Nanobody design against a CBS domain-containing protein

The target was a CBS domain-containing protein from Bdellovibrionota.

Target sequence: MTKKIPQIQRYMTTTPVTIGSQESLQSAKSIMSELNIRHLPVVNEGSILGVISARDIDFIQGIRGTDLATQKVKDAMTVEPYIVSAETELAEVCDVMASQKIGSVLVQDNKKLVGIFTWVDALNAMAELMQTRLK

Starting nanobody, numbered sequentially along the chain: QVQLVESGGGLVQPGGSLRLSCAASGFTFSDYQMYWVRQAPGKGPEWLSHMQANSNVKKYTDSVKGRFTISRDNAKNTLYLQMNSLKPDDTAVYYCVAYNSFPDGPDYWGQGTQVTVSS

All structures and binding outcomes here were predicted by modelling the complex, and none was measured.

1. With leucine in place of binder Tyr99, in CDR3, binding was predicted to be comparable to the starting design's. Leucine still lay against target Arg55 and Phe59 but lost the hydrogen bond to Asp56. New bonds from binder Gln52 and Lys59 to the target backbone may have compensated. Tyr99 stayed.

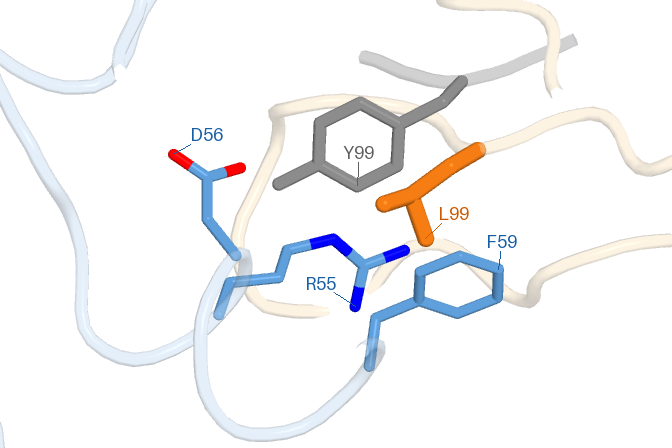
Leucine (orange) in place of binder Tyr99 (gray), with target Arg55, Asp56 and Phe59 (blue). Only one of the repeated predictions is pictured each time, with dashes for its possible hydrogen bonds; the text goes by what most predictions agree on, which may be fewer bonds.

2. Phenylalanine in place of Pro103 in the binder's CDR3: predicted binding went up against the running best. Proline had rested on target Trp119, whereas the new residue's backbone hydrogen-bonded to target Arg55. Binder Tyr35 also reached target Ile60, and binder Trp47 reached target Gln71 and Asp75. Removing the proline ring may have let the loop settle differently. This became the running best.

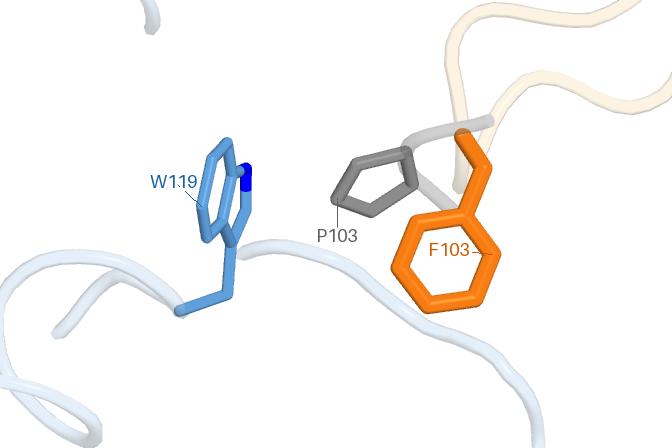
Phenylalanine in place of binder Pro103, with target Trp119.

3. Glutamine in place of both Tyr99 and Asn100, with serine in place of Gly105, made the binder's predicted grip far weaker. All three CDR3 residues had contacted target Arg55, and the tyrosine also held Asp56 and Phe59. The variant could not be placed reliably, and no single substitution could be blamed.

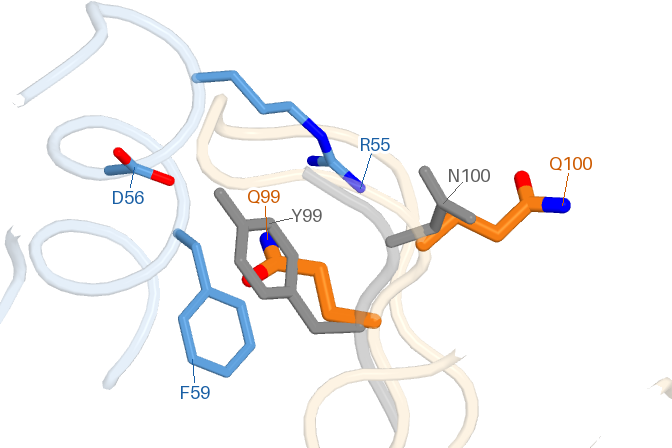
Glutamines in place of binder Tyr99 and Asn100, overlaid on the earlier pose, with target Arg55, Asp56 and Phe59.

4. With arginine in place of binder Phe103, the complex was predicted to form far less readily. Phe103 had made a backbone bond to target Arg55, but the variant had no dependable binding position. A positive charge may be unwelcome near that arginine.

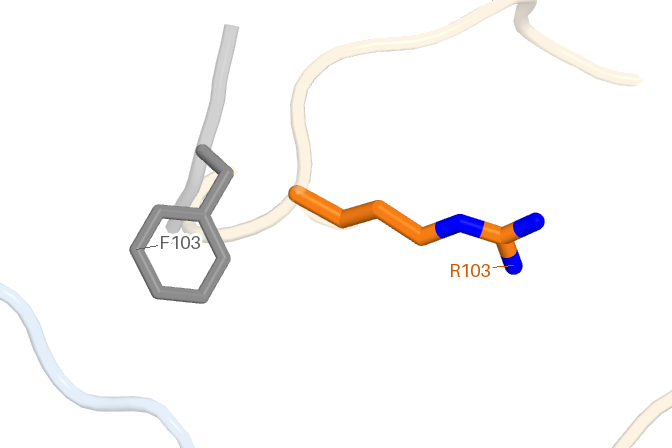
Arginine in place of binder Phe103, with no target residue near enough to show.

5. With tryptophan in place of both Tyr35 (CDR1) and Phe102, and glutamate in place of Ser101 (both CDR3), the binder was expected to bind better. Trp35 added target Ile63 to the tyrosine's contacts with Phe59 and Ile60. Where serine had only grazed the target, the longer Glu101 hydrogen-bonded to target His39 and Ser53 and, through its backbone, Arg55. Trp102 kept target Lys101, Ile102 and Gly103, trading Trp119 for Met97 and Ala98. Broader packing and new polar bonds plausibly outweighed a lost salt bridge from binder Asp104 to target Arg38. All three were carried forward, their separate contributions unknown.

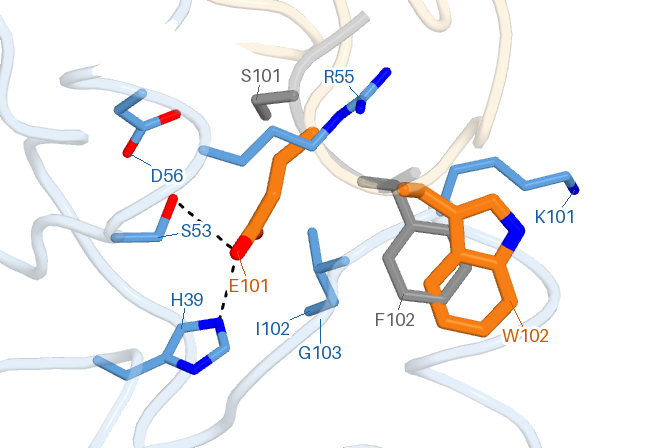
Tryptophan and glutamate in place of binder Phe102 and Ser101, with target His39, Ser53, Arg55 and Lys101.

6. Phenylalanine in place of Tyr99 on the binder: predicted binding fell sharply against the running best. Tyrosine had packed against target Arg55 and Phe59 while hydrogen-bonding to Asp56 and the backbone of Arg55 and Asp56. Without its hydroxyl, no convincing complex emerged. Those bonds probably mattered here, although leucine had managed without a hydroxyl in the starting design.

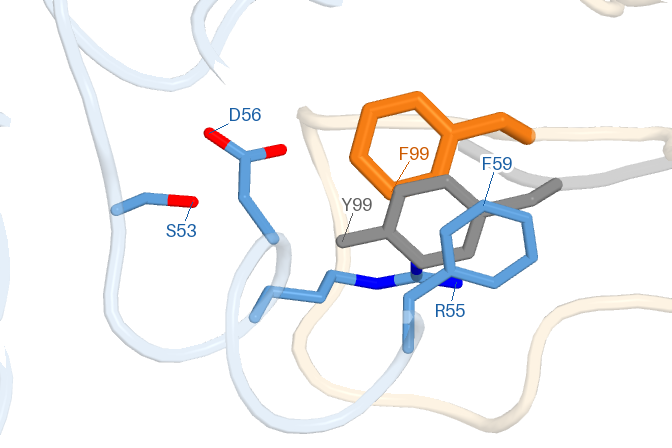
Phenylalanine in place of binder Tyr99, with target Ser53, Arg55, Asp56 and Phe59.

7. Put simply, isoleucine in place of Val57, in CDR2, made the modelled binder stick far less tightly. Isoleucine kept target Val79 and added Glu80, but binder Pro45, Lys59 and Glu101 lost their packing against target Arg64, Asp75 and Arg55, respectively. The extra bulk may have shifted the binder, though the contacts hardly explained so large a drop.

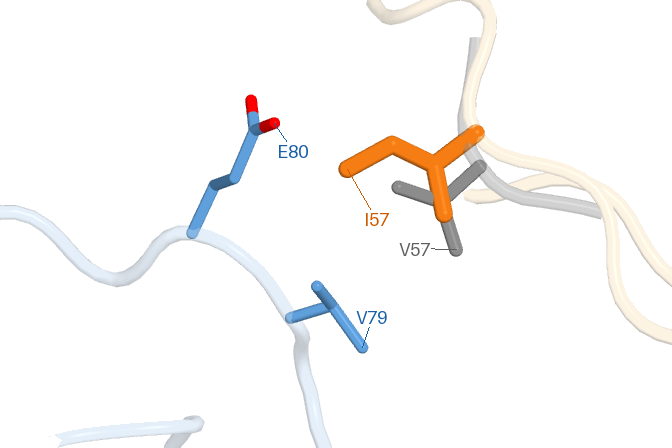
Isoleucine in place of binder Val57, with target Val79 and Glu80.

8. With phenylalanine in place of binder Tyr99 and methionine in place of Asn100, the complex was expected to form less readily. Phe99 lay against target Arg55, Asp56 and Phe59 without the tyrosine's hydrogen bonds. Met100 made a backbone bond to target Arg55 and leaned on Lys101, both of which asparagine had only brushed. Round 6 pointed to the missing hydroxyl as the likely cost.

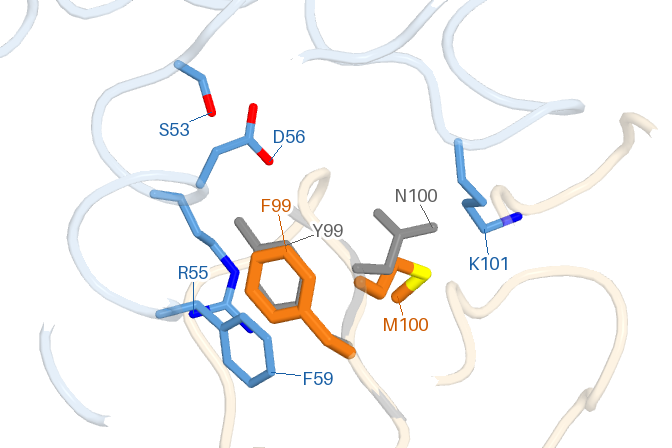
Phenylalanine and methionine in place of binder Tyr99 and Asn100, with target Arg55, Asp56, Phe59 and Lys101.

9. With isoleucine in place of binder Val57, phenylalanine in place of Tyr99 and tryptophan in place of Pro106 (CDR3), binding was predicted to be poorer. Ile57 again reached target Glu80, and Phe99 again lacked hydrogen bonds. Trp106 grazed target Arg55, where proline had made no lasting contact. Binder Glu101 lost its bonds to target Ser53 and Arg55. The drop was smaller than for Ile57 or Phe99 alone, so the effects did not simply add.

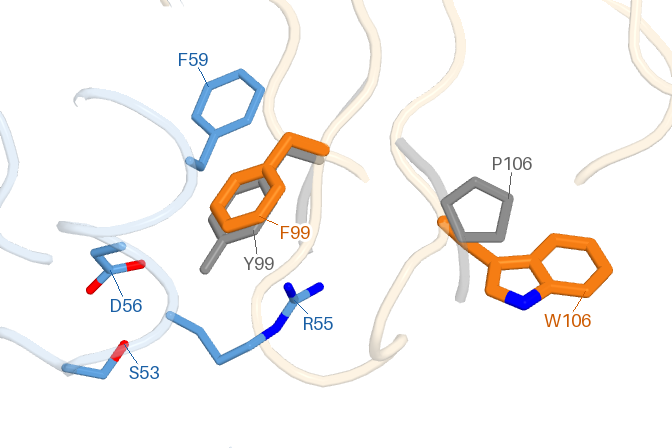
Phenylalanine and tryptophan in place of binder Tyr99 and Pro106, with target Arg55, Asp56 and Phe59.

10. Phenylalanine in place of Tyr99, tryptophan in place of Pro106 and valine in place of Asp107 in the binder's CDR3: predicted binding fell far below the running best. Asp107 had rested against target Phe59. The modelled complex was too uncertain for new contacts to be read.

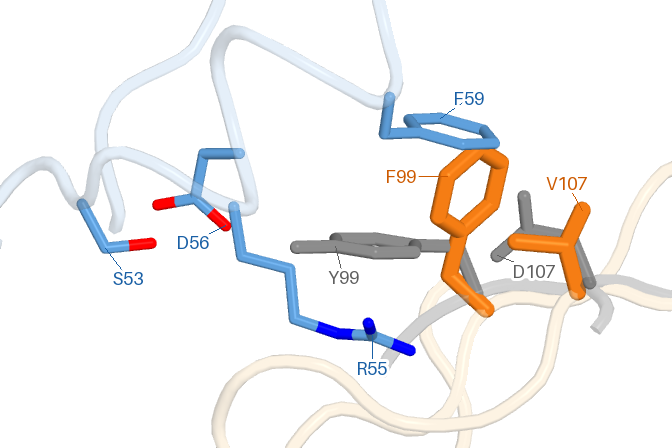
Phenylalanine and valine in place of binder Tyr99 and Asp107, overlaid on the earlier pose, with target Arg55, Asp56 and Phe59.

11. Phenylalanine in place of Tyr99 and tryptophan in place of Pro106 loosened the binder's predicted hold. The tyrosine's hydrogen bonds disappeared, as did backbone bonds from binder Glu101 and Phe103 to target Arg55, which the tryptophan only skimmed. The loss was milder than in round 10, suggesting that removing Asp107 had done further harm there.

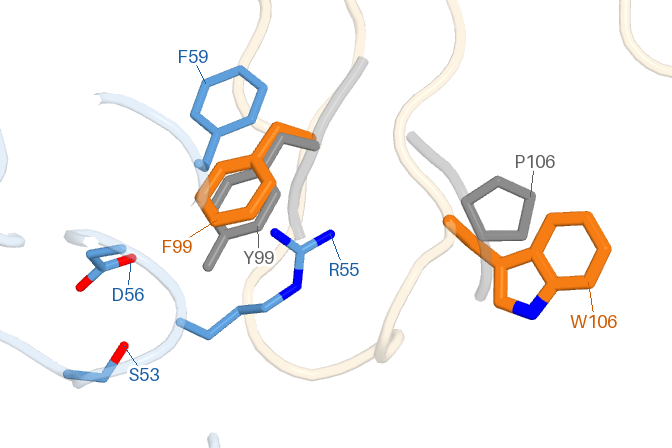
Phenylalanine and tryptophan in place of binder Tyr99 and Pro106, with target Ser53, Arg55, Asp56 and Phe59.

12. With methionine in place of binder Asn100, the complex was predicted to form about as readily as before. Glancing contacts became a backbone bond to target Arg55 and packing against Lys101. Losses elsewhere, including the bond from binder Tyr99 to the backbone of target Arg55, may have cancelled the gain. The running best was unchanged.

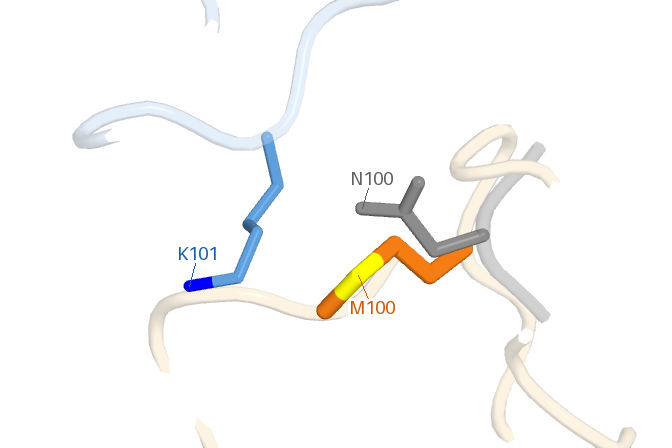
Methionine in place of binder Asn100, with target Lys101.

13. With serine in place of binder Gly105, binding was expected to be far poorer. Glycine had only brushed target Arg55, and the variant could not be positioned reliably, so contacts offered little explanation. CDR3 may need glycine's small size or backbone freedom here.

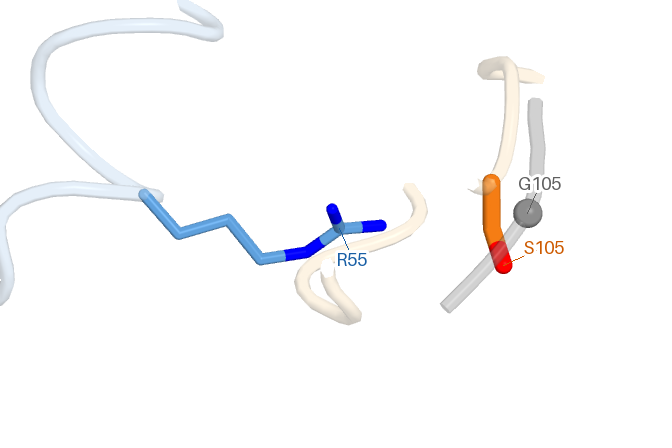
Serine in place of binder Gly105, overlaid on the earlier pose, with target Arg55.

14. Methionine in place of Asn100 and tryptophan in place of Pro106 on the binder: predicted binding rose above the running best. Met100 engaged target Arg55 and Lys101 as in round 12, while Trp106 scarcely met Arg55. Binder Ser55 gained a hydrogen bond to target Glu80, binder Trp102 a backbone bond to target Arg55, and binder Phe103 packing against target Trp119, though some other packing was lost. Since methionine alone had been neutral, tryptophan apparently made the difference in its company, perhaps by reshaping the loop. Both were carried forward.

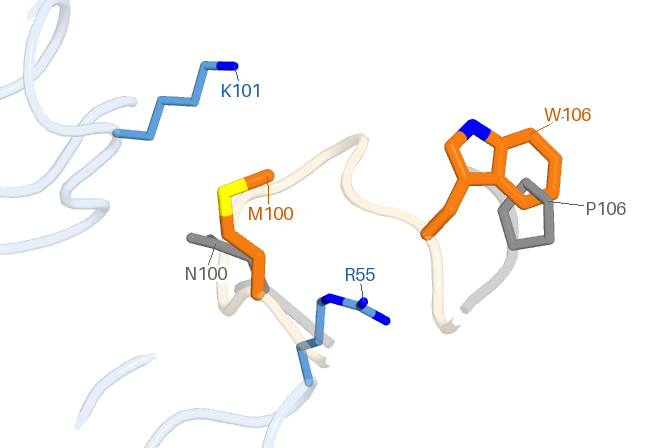
Methionine and tryptophan in place of binder Asn100 and Pro106, with target Arg55 and Lys101.

15. Put simply, leucine in place of Lys59 (CDR2) and tyrosine in place of Glu101 made the modelled binder stick much less tightly. Lysine had hydrogen-bonded to the backbone of target Lys74 and Met77, which leucine's side chain could not do. Tyrosine kept the bond to target His39 and exchanged the one to Ser53 for one to Trp119. Its backbone bonded to target Arg55, but binder Trp102 and Gly105 lost their bonds there. Either substitution could have been responsible.

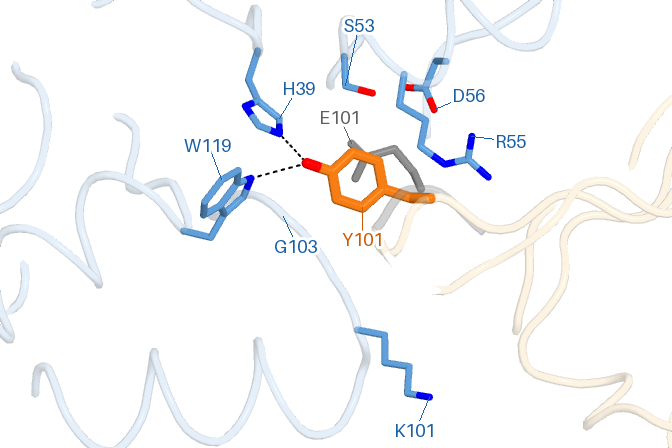
Tyrosine in place of binder Glu101, with target His39, Ser53, Arg55 and Trp119.

16. With glutamine in place of binder Tyr99 and histidine in place of Phe103, the complex was expected to form far less readily. The original rings had covered target Arg55, Phe59 and Trp119, and the variant found no trustworthy fit. More polar side chains may have suited those surfaces poorly, but neither was tested alone.

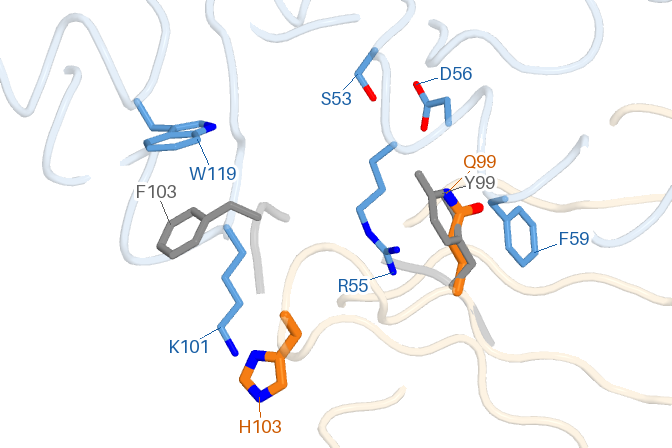
Glutamine and histidine in place of binder Tyr99 and Phe103, overlaid on the earlier pose, with target Arg55, Phe59 and Trp119.

17. With isoleucine in place of binder Gln52, in CDR2, binding was predicted to be far poorer. Glutamine had lain against target Thr78 and Val79 and hydrogen-bonded to the latter's backbone. Isoleucine touched Val79 and Glu80 but could not supply that bond. Binder Trp35, Trp47 and His50 also lost contacts, suggesting that the polar anchor had helped seat this face.

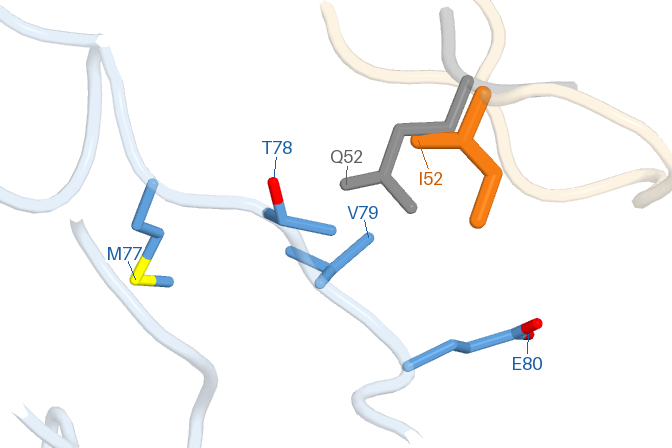
Isoleucine in place of binder Gln52, with target Met77, Thr78, Val79 and Glu80.

The best design came from round 14, carrying Trp35, Met100, Glu101, Trp102, Phe103 and Trp106. It had a confidently modelled interface and was predicted to bind far better than the start.

Final sequence: QVQLVESGGGLVQPGGSLRLSCAASGFTFSDYQMWWVRQAPGKGPEWLSHMQANSNVKKYTDSVKGRFTISRDNAKNTLYLQMNSLKPDDTAVYYCVAYMEWFDGWDYWGQGTQVTVSS

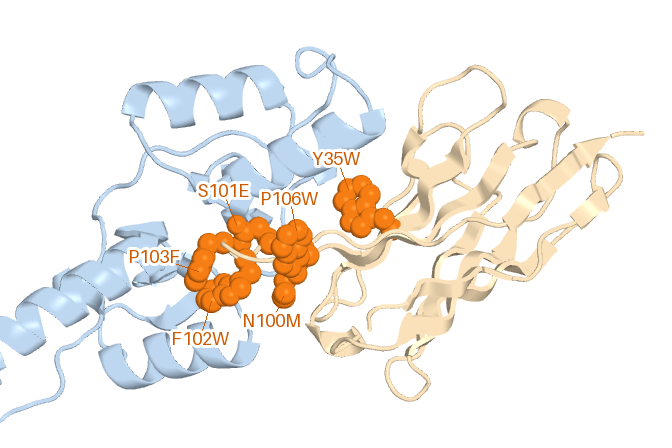
The final complex, with the target pale blue, the binder pale orange and side chains changed from the start as orange spheres.

The predictions favored a CDR3 that surrounded target Arg55, with backbone bonds from binder Met100, Trp102 and Gly105 and a salt bridge from Asp107. They favored tyrosine at binder position 99, offering a ring to target Phe59 and a hydroxyl to Asp56. Binder Glu101 supplied hydrogen bonds to target His39 and Ser53, while aromatics at binder positions 102 and 103 covered target Lys101 to Gly103 and Trp119. Binder Trp106 helped alongside Met100 despite little direct contact.

Elsewhere, the favored design met the hydrophobic patch of target Phe59, Ile60 and Ile63 with nonpolar binder residues Trp35, Val37, Pro45, Trp47 and Val97. It bonded to the target backbone between Lys74 and Val79 through polar binder His50, Gln52 and Lys59. In the binder, the predictions argued against isoleucine at 52 or 57, phenylalanine at 99, arginine at 103 and serine at 105. Glutamine at 99, valine at 107 and the pairing of Leu59 with Tyr101 also fared poorly, though they were seen only in combinations.